Mutations in an antibody Fv modelled against a Rhizobium DUF982 protein

Target, the DUF982 domain-containing protein of Rhizobium sp. Root1220: MRWTAPVAIRIGKRSSEFVHGPDEAIFFLEHRWPCNKGAQFEVARRRCVEAINQLEHPETAREAFIAAADEAKVLA

Starting Fv, heavy and light variable domains: VH: EVQLQQSGTVLARPGASVKMSCEASGYTFTKHDIHWVKQRPGQGLEWIGAILPRLNVASYIQKFKGKAKLTAVTSTTSVYMELSSLTNEDSAVYYCTLGQSNGAFAYWGQGTLVTVSA VL: EIVLTQSPVTLSVTPGDSVSLSCRASRDVDNYLHWFQQTSHESPRLLIKYANQRASGIPSRFSGSGSGTDFTLSINSVETEDFGMYFCQQDDEFSYTFGGGTKLEIK

The site on the target combines a helical face, bearing Ile26, Phe27, Glu30, His31, Arg32, Val49 and Ile52, with a stretch running from the basic loop residues Lys13 and Arg14 through Ser15 to the strand residue Glu17. In the starting model, heavy CDR-H1 and CDR-H2 cover the helical face, while light CDR-L1 and CDR-L3 meet the loop and CDR-L3 also reaches Phe27 and Arg32. Antibody residues are labelled heavy or light and numbered sequentially along each chain; residues without a chain label belong to the target. All structures and binding outcomes here are predictions, with no affinity measurement behind them.

Trial 1. Light Asp92→Arg greatly reduces predicted binding. In CDR-L3, the aspartate lies against Arg14 and Ser15 and hydrogen bonds to Ser15, including its backbone. The variant cannot be placed reliably on the target. A long, positive side chain beside Lys13 and Arg14 is probably repelled, and the starting design is kept.

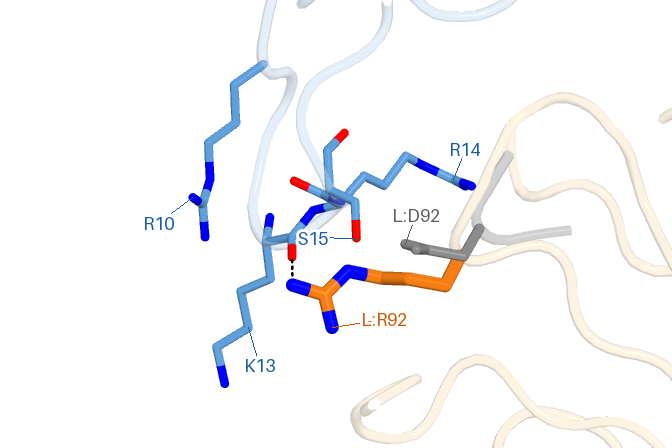
Light Asp92→Arg near Lys13, Arg14 and Ser15, with the old side chain in gray, the new one in orange and target residues in blue. Throughout, dashed lines are the polar contacts of just the one model drawn; a bond that most other predictions lack is treated as absent in the text.

Trial 2. With heavy Ala50→Ile, predicted binding is essentially unchanged. Both side chains touch Phe27 from CDR-H2. Nearby, heavy Leu52 loses Ile26 and Phe27, heavy Leu55 trades Ile26 for Glu30, and heavy Lys65 gains a salt bridge to Glu24. The added bulk seems to redistribute contacts without a net gain, and the mutation is not retained.

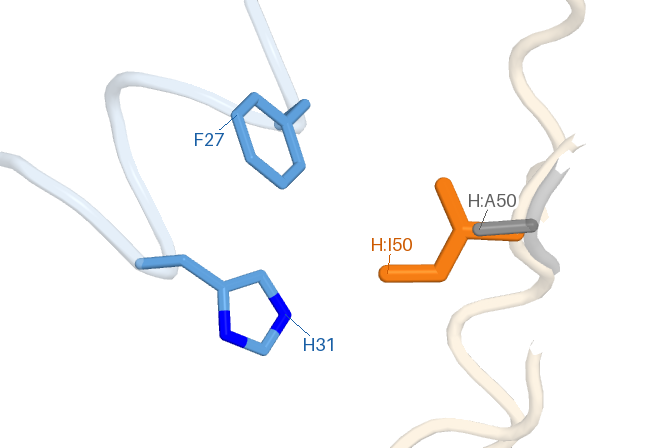
Heavy Ala50→Ile beside Phe27 and His31.

Trial 3. Heavy Val57→Trp is predicted to destabilize the complex severely. The CDR-H2 valine rests against Ile52, a compact pairing of aliphatic side chains, whereas the tryptophan variant has no dependable binding geometry. The indole is plausibly too large for this space. Heavy Val57 stays.

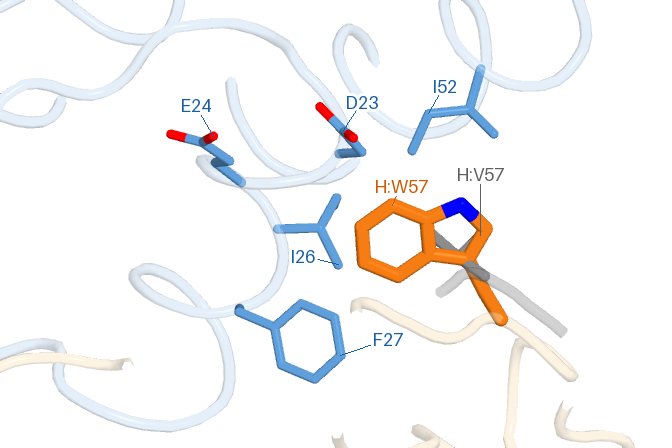
Heavy Val57→Trp among Asp23, Ile26, Phe27 and Ile52.

Trial 4. Light Tyr50→Arg leaves predicted binding about where it was. Neither residue makes a persistent contact from this CDR-L2 position, and the one addition elsewhere is heavy Asp33 touching Phe27. The position appears to lie outside the working interface, and the tyrosine is kept.

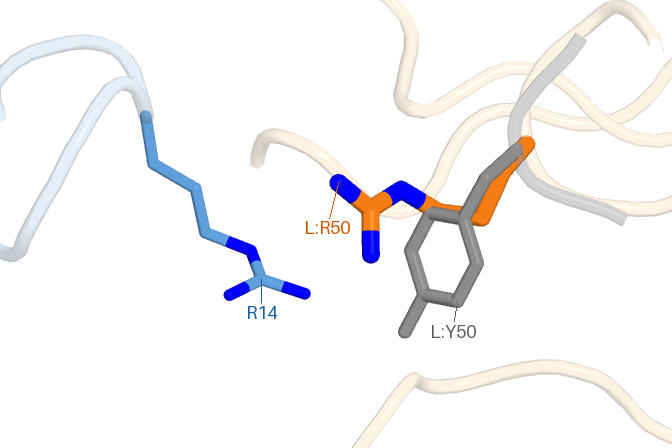
Light Tyr50→Arg, shown with Arg14.

Trial 5. On introducing heavy Val57→Lys + light Asp91→Tyr, the modelled interface deteriorates sharply. Heavy Val57 supplies the nonpolar contact with Ile52, while light Asp91 in CDR-L3 forms a salt bridge with Arg14 and backbone hydrogen bonds to Arg14 and Arg32. The variant's placement is uncertain. Putting a charge beside Ile52 and removing one beside Arg14 could each be costly, but their effects cannot be separated. Neither is kept.

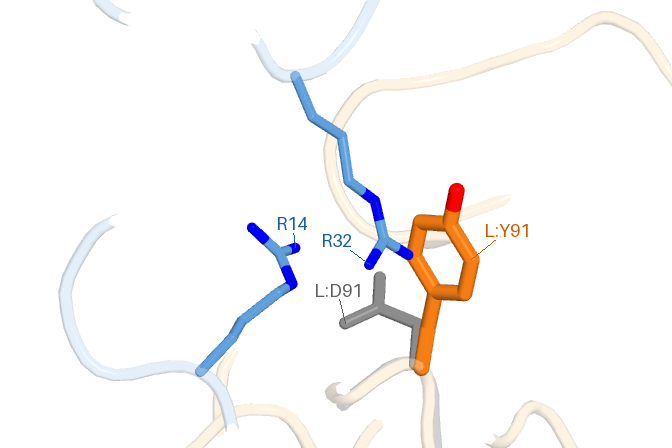
Light Asp91→Tyr near Arg14 and Arg32, with the variant superposed on the earlier design's pose.

Trial 6. The variant heavy Leu52→His + light Tyr32→Trp is predicted to bind much more weakly. Heavy Leu52 sits in the middle of the helical face, against Ile26, Phe27, Glu30 and His31, and light Tyr32 in CDR-L1 lies along Lys13 and Arg14. No trustworthy arrangement emerges for the variant. A polar imidazole may suit the hydrophobic patch poorly, or the indole may crowd the loop. The starting design remains the best design so far.

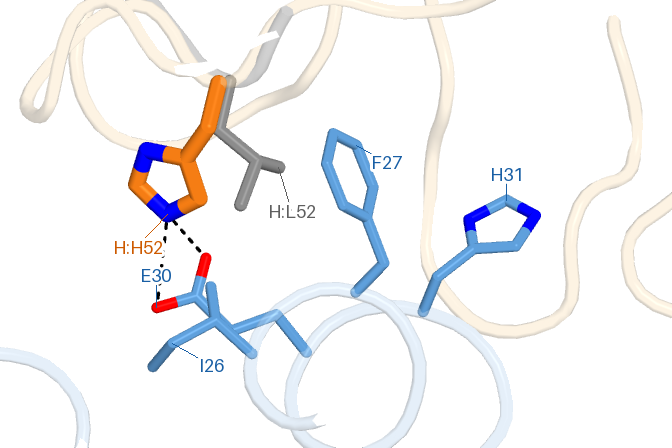
Heavy Leu52→His facing Ile26, Phe27, Glu30 and His31.

Trial 7. Predicted binding is reduced by light Phe94→Arg. The CDR-L3 phenylalanine contacts Phe27 with its ring and hydrogen bonds to Glu17 through its backbone. The arginine variant does not settle into a well-defined complex. Losing the aromatic contact and bringing a positive charge toward Arg32 are likely causes, so the phenylalanine stays.

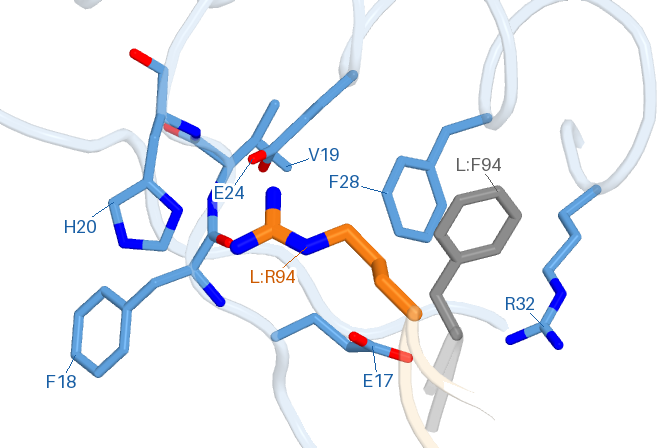
Light Phe94→Arg near Glu17, Phe28 and Arg32, with the variant overlaid on the earlier design's pose.

Trial 8. With heavy Asp33→Glu, the modelled interface improves greatly. The CDR-H1 aspartate touches only His31. Glutamate keeps that contact, adds a hydrogen bond to His31, lies against Phe27 and forms a salt bridge with Arg32. Since the charge is the same, the gain probably comes from reach: the extra methylene carries the carboxylate to Arg32. Elsewhere, light Phe94 gains contact with Arg32 and heavy Leu55 with Glu30, while light Asp91 loses its backbone bond to Arg32 and light Asp30 its packing against Lys13. This becomes the best design so far.

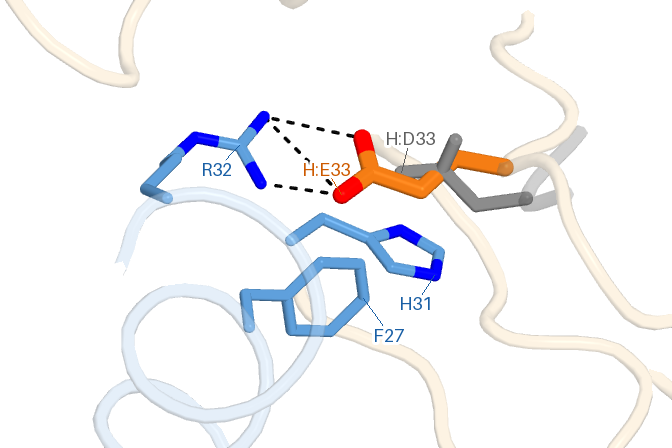
Heavy Asp33→Glu with Phe27, His31 and Arg32.

Trial 9. Light Glu93→Lys is predicted to destabilize the complex strongly. The CDR-L3 glutamate lies against Glu17, so a lysine might seem a natural partner, yet it makes no lasting contact. The Fv shifts on the target, light Tyr32 leaves Lys13, and light Asp92 loses its bond to the Ser15 backbone. The contacts do not show why, although added positive charge near the basic loop is one possibility. The mutation is dropped.

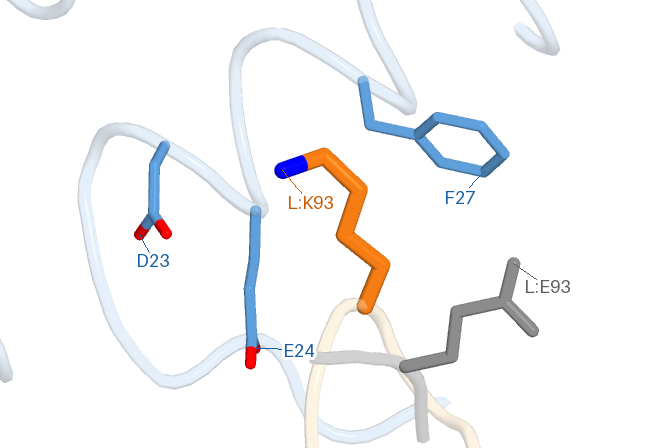
Light Glu93→Lys with Asp23, Glu24 and Phe27, the earlier binder being superposed on the variant's pose.

Trial 10. The light Tyr32→Ile variant is predicted to bind more weakly. Tyrosine spans Lys13 and Arg14, but isoleucine reaches only Arg14. The hydrogen bonds from light Asp92 to Ser15 and from light Phe94 to Glu17 also disappear, and a new one from heavy Ser59 to Asp23 evidently does not compensate. A flat ring probably supports the long basic side chains better than a short, branched group does. The tyrosine is retained.

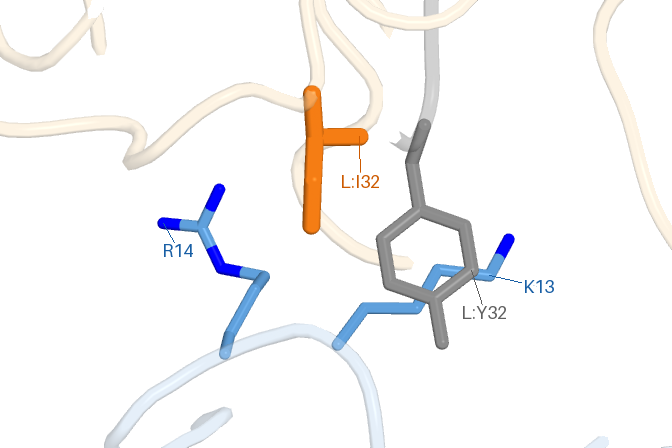
Light Tyr32→Ile against Lys13 and Arg14.

Trial 11. Heavy Leu52→Pro + light Asp91→Glu causes a large fall in predicted binding. The leucine's contacts on the helical face and the aspartate's salt bridge to Arg14 give way to a complex too uncertain to interpret. Proline offers less reach and may distort CDR-H2, while glutamate keeps the charge but may misplace it. Either could be responsible, and both are discarded.

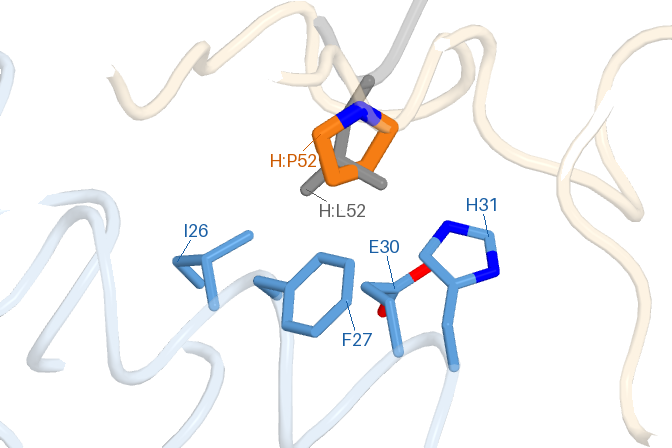
Heavy Leu52→Pro opposite Ile26, Phe27, Glu30 and His31.

Trial 12. Predicted binding is improved by light Tyr32→Phe. Phenylalanine lies along Lys13 and Arg14 just as tyrosine does, so the contacts alone do not explain the gain. Together with the isoleucine result, this suggests that the ring is the useful part, and that the hydroxyl may cost desolvation without finding a partner. The mutation is carried forward with heavy Glu33.

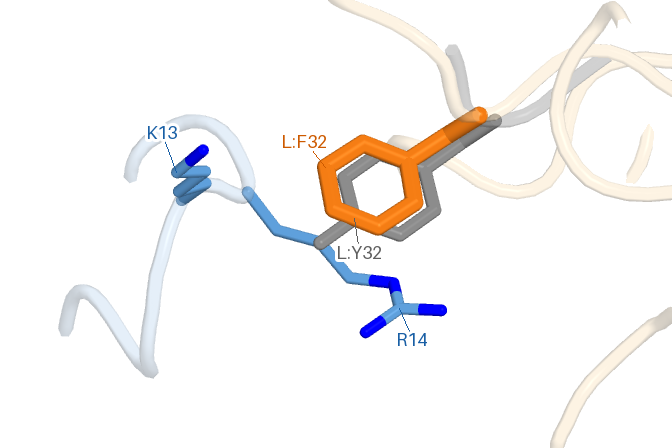
Light Tyr32→Phe alongside Lys13 and Arg14.

Trial 13. The combination heavy Lys31→Glu + heavy Leu55→Tyr + heavy Ala104→Thr is predicted to stabilize the complex. Heavy Tyr55 in CDR-H2 preserves the leucine's contacts with Ile26, Glu30 and Val49 and adds a hydrogen bond to Glu30. Heavy Glu31 in CDR-H1 keeps the lysine's backbone bond to His31, and heavy position 104 in CDR-H3 has no regular contact before or after. Heavy Leu52 loses His31, and heavy Arg54 is no longer close to the like charge of Arg45. The tyrosine offers the most visible explanation, but no variant isolates it. All three mutations enter the best design so far.

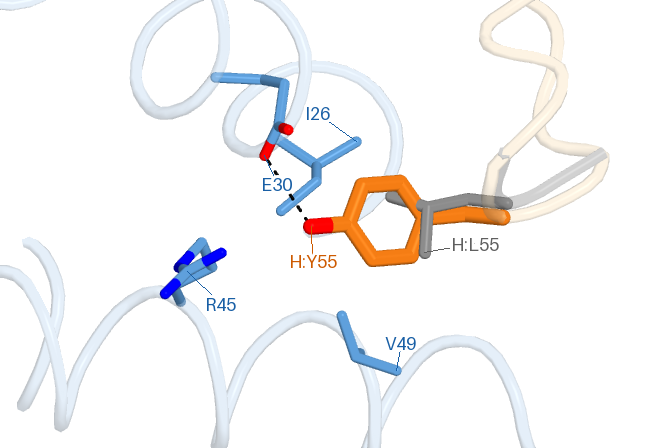
Heavy Leu55→Tyr amid Ile26, Glu30, Arg45 and Val49.

Trial 14. The design bearing light Asp92→Val + light Glu93→Gln is predicted to bind more tightly. Valine gives up the aspartate's side-chain hydrogen bonding to Ser15, but lies against Arg14 and pairs with Ser15 backbone to backbone. Glutamine only grazes Ser15, Ser16 and Glu17. The β-branched valine may favor this backbone pairing, and the neutral amide may relieve repulsion from Glu17; their shares are unknown. Neither position appears to need an acid, which suggests that arginine and lysine fared badly there because of what they introduced. Both mutations are carried forward.

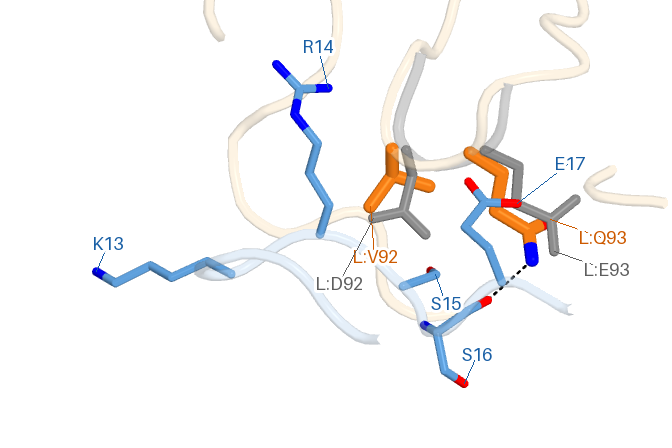
Light Asp92→Val + light Glu93→Gln along Lys13, Arg14, Ser15, Ser16 and Glu17.

Trial 15. With heavy His35→Met + light Phe94→Tyr, the modelled interface deteriorates. Heavy position 35 in CDR-H1 has only marginal contact with Arg32 as either residue. Light Tyr94 keeps the backbone bond to Glu17 and the phenylalanine's contacts with Phe28 and Arg32, but loses Phe27. Heavy Leu52 also loses Glu30, while heavy Asn102 gains a hydrogen bond to Arg14. The hydroxyl may push the ring off Phe27, though an effect of the methionine cannot be excluded. Neither mutation is adopted.

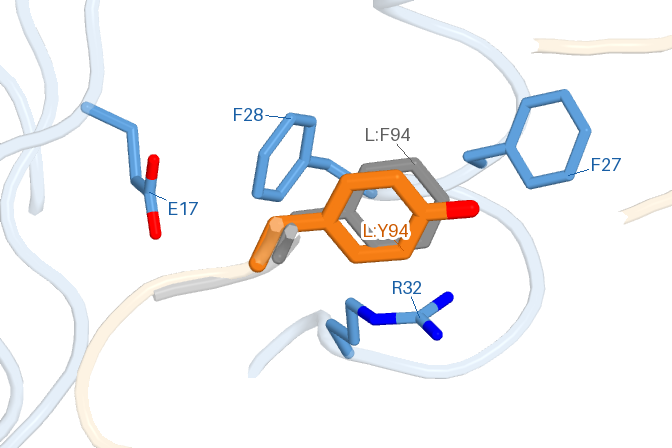
Light Phe94→Tyr among Glu17, Phe27, Phe28 and Arg32.

Trial 16. Light Asp91→Met sharply reduces predicted binding. The aspartate holds Arg14 by a salt bridge and a backbone hydrogen bond, whereas methionine has no sustained contact with the target. The neighboring backbone bond between light Val92 and Ser15 is lost too. This isolated mutation suggests that light Asp91 anchors CDR-L3 to the loop, consistent with the losses in the paired trials that replace it with tyrosine or glutamate. The aspartate stays.

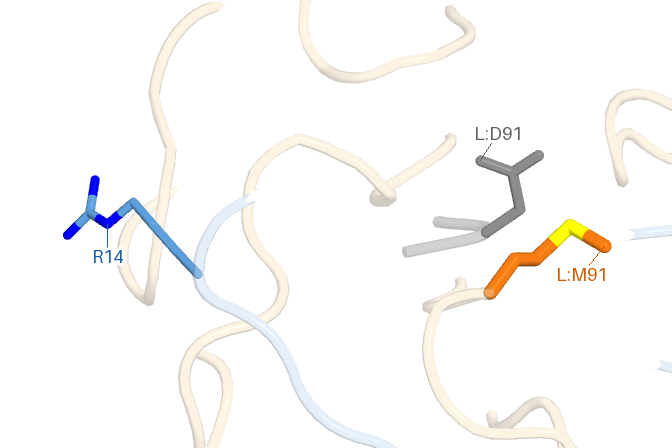
Light Asp91→Met next to Arg14.

Trial 17. For heavy Leu52→Phe + light Gln93→Lys, predicted binding is far weaker. The leucine fits against Ile26, Phe27 and Glu30, and the glutamine just brushes the target, but the variant yields no credible placement. Lysine at light position 93 is already unfavorable alone in trial 9, so this result says little about whether the phenylalanine fits. The best design so far stands.

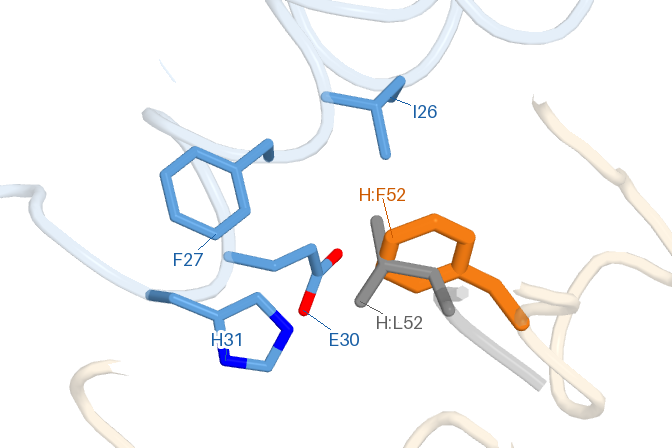
Heavy Leu52→Phe near Ile26, Phe27, Glu30 and His31.

Trial 18. Heavy Glu31→Leu + heavy Tyr55→Asp is predicted to destabilize the complex substantially. Heavy Glu31 by now makes only slight contact with His31, while heavy Tyr55 covers Ile26 and Val49 and hydrogen bonds to Glu30. The variant's position on the target is unresolved. Aspartate would remove the nonpolar cover and set a negative charge beside Glu30, making it the likelier cause, although it is not tested alone. Both mutations are discarded.

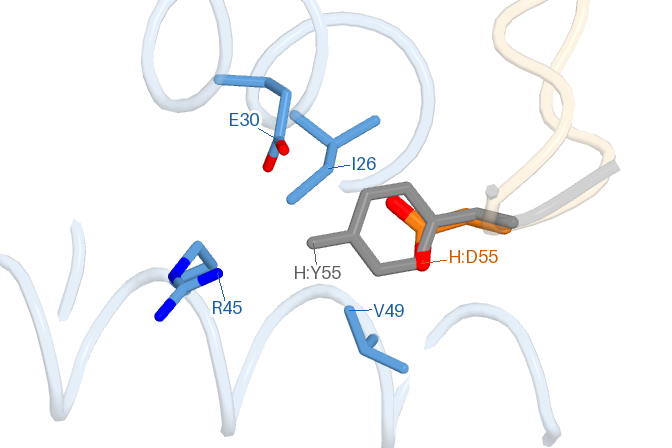
Heavy Tyr55→Asp near Ile26, Glu30, Arg45 and Val49, with the variant superposed on the earlier design's pose.

The best design overall is that of trial 14, carrying heavy Lys31→Glu + Asp33→Glu + Leu55→Tyr + Ala104→Thr and light Tyr32→Phe + Asp92→Val + Glu93→Gln. It is predicted to bind much more tightly than the starting Fv, and its interface is modelled with confidence.

Final Fv: VH: EVQLQQSGTVLARPGASVKMSCEASGYTFTEHEIHWVKQRPGQGLEWIGAILPRYNVASYIQKFKGKAKLTAVTSTTSVYMELSSLTNEDSAVYYCTLGQSNGTFAYWGQGTLVTVSA VL: EIVLTQSPVTLSVTPGDSVSLSCRASRDVDNFLHWFQQTSHESPRLLIKYANQRASGIPSRFSGSGSGTDFTLSINSVETEDFGMYFCQQDVQFSYTFGGGTKLEIK

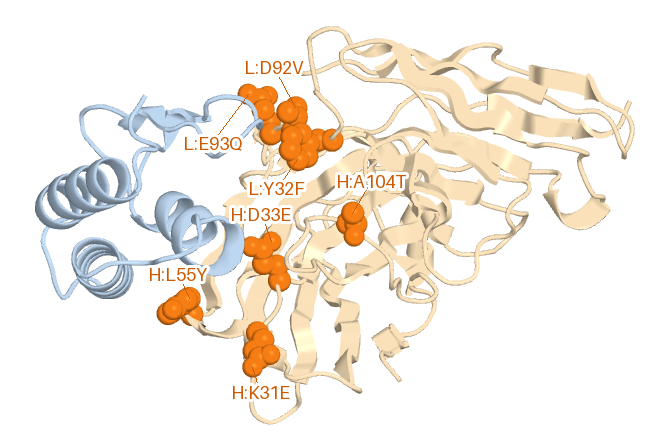
The whole final complex, with the target in pale blue, the Fv in pale orange and side chains that differ from the start as orange spheres.

The predictions favor a binder that meets each of the target's interface arginines with a well-placed acid: glutamate at heavy 33, long enough to reach Arg32, and aspartate at light 91 for Arg14. They favor phenylalanine at light 32, across Lys13 and Arg14, and at light 94, against Phe27, Phe28 and Arg32. On the helical face, the best model uses leucine at heavy 52, a small valine at heavy 57 and tyrosine at heavy 55, which combines nonpolar cover with a hydrogen bond to Glu30; the evidence for positions 52 and 55 comes only from combined mutations. Neutral valine and glutamine at light 92 and 93 are favored as a pair. The salt bridge from heavy Arg54 to Glu30 and the hydrogen bond from light Tyr96 to Arg32 are present in both the starting and final models, but neither residue is mutated. The predictions argue against positive charge at light 92 to 94, loss of the acid at light 91 or the ring at light 32, and a side chain as bulky as tryptophan at heavy 57.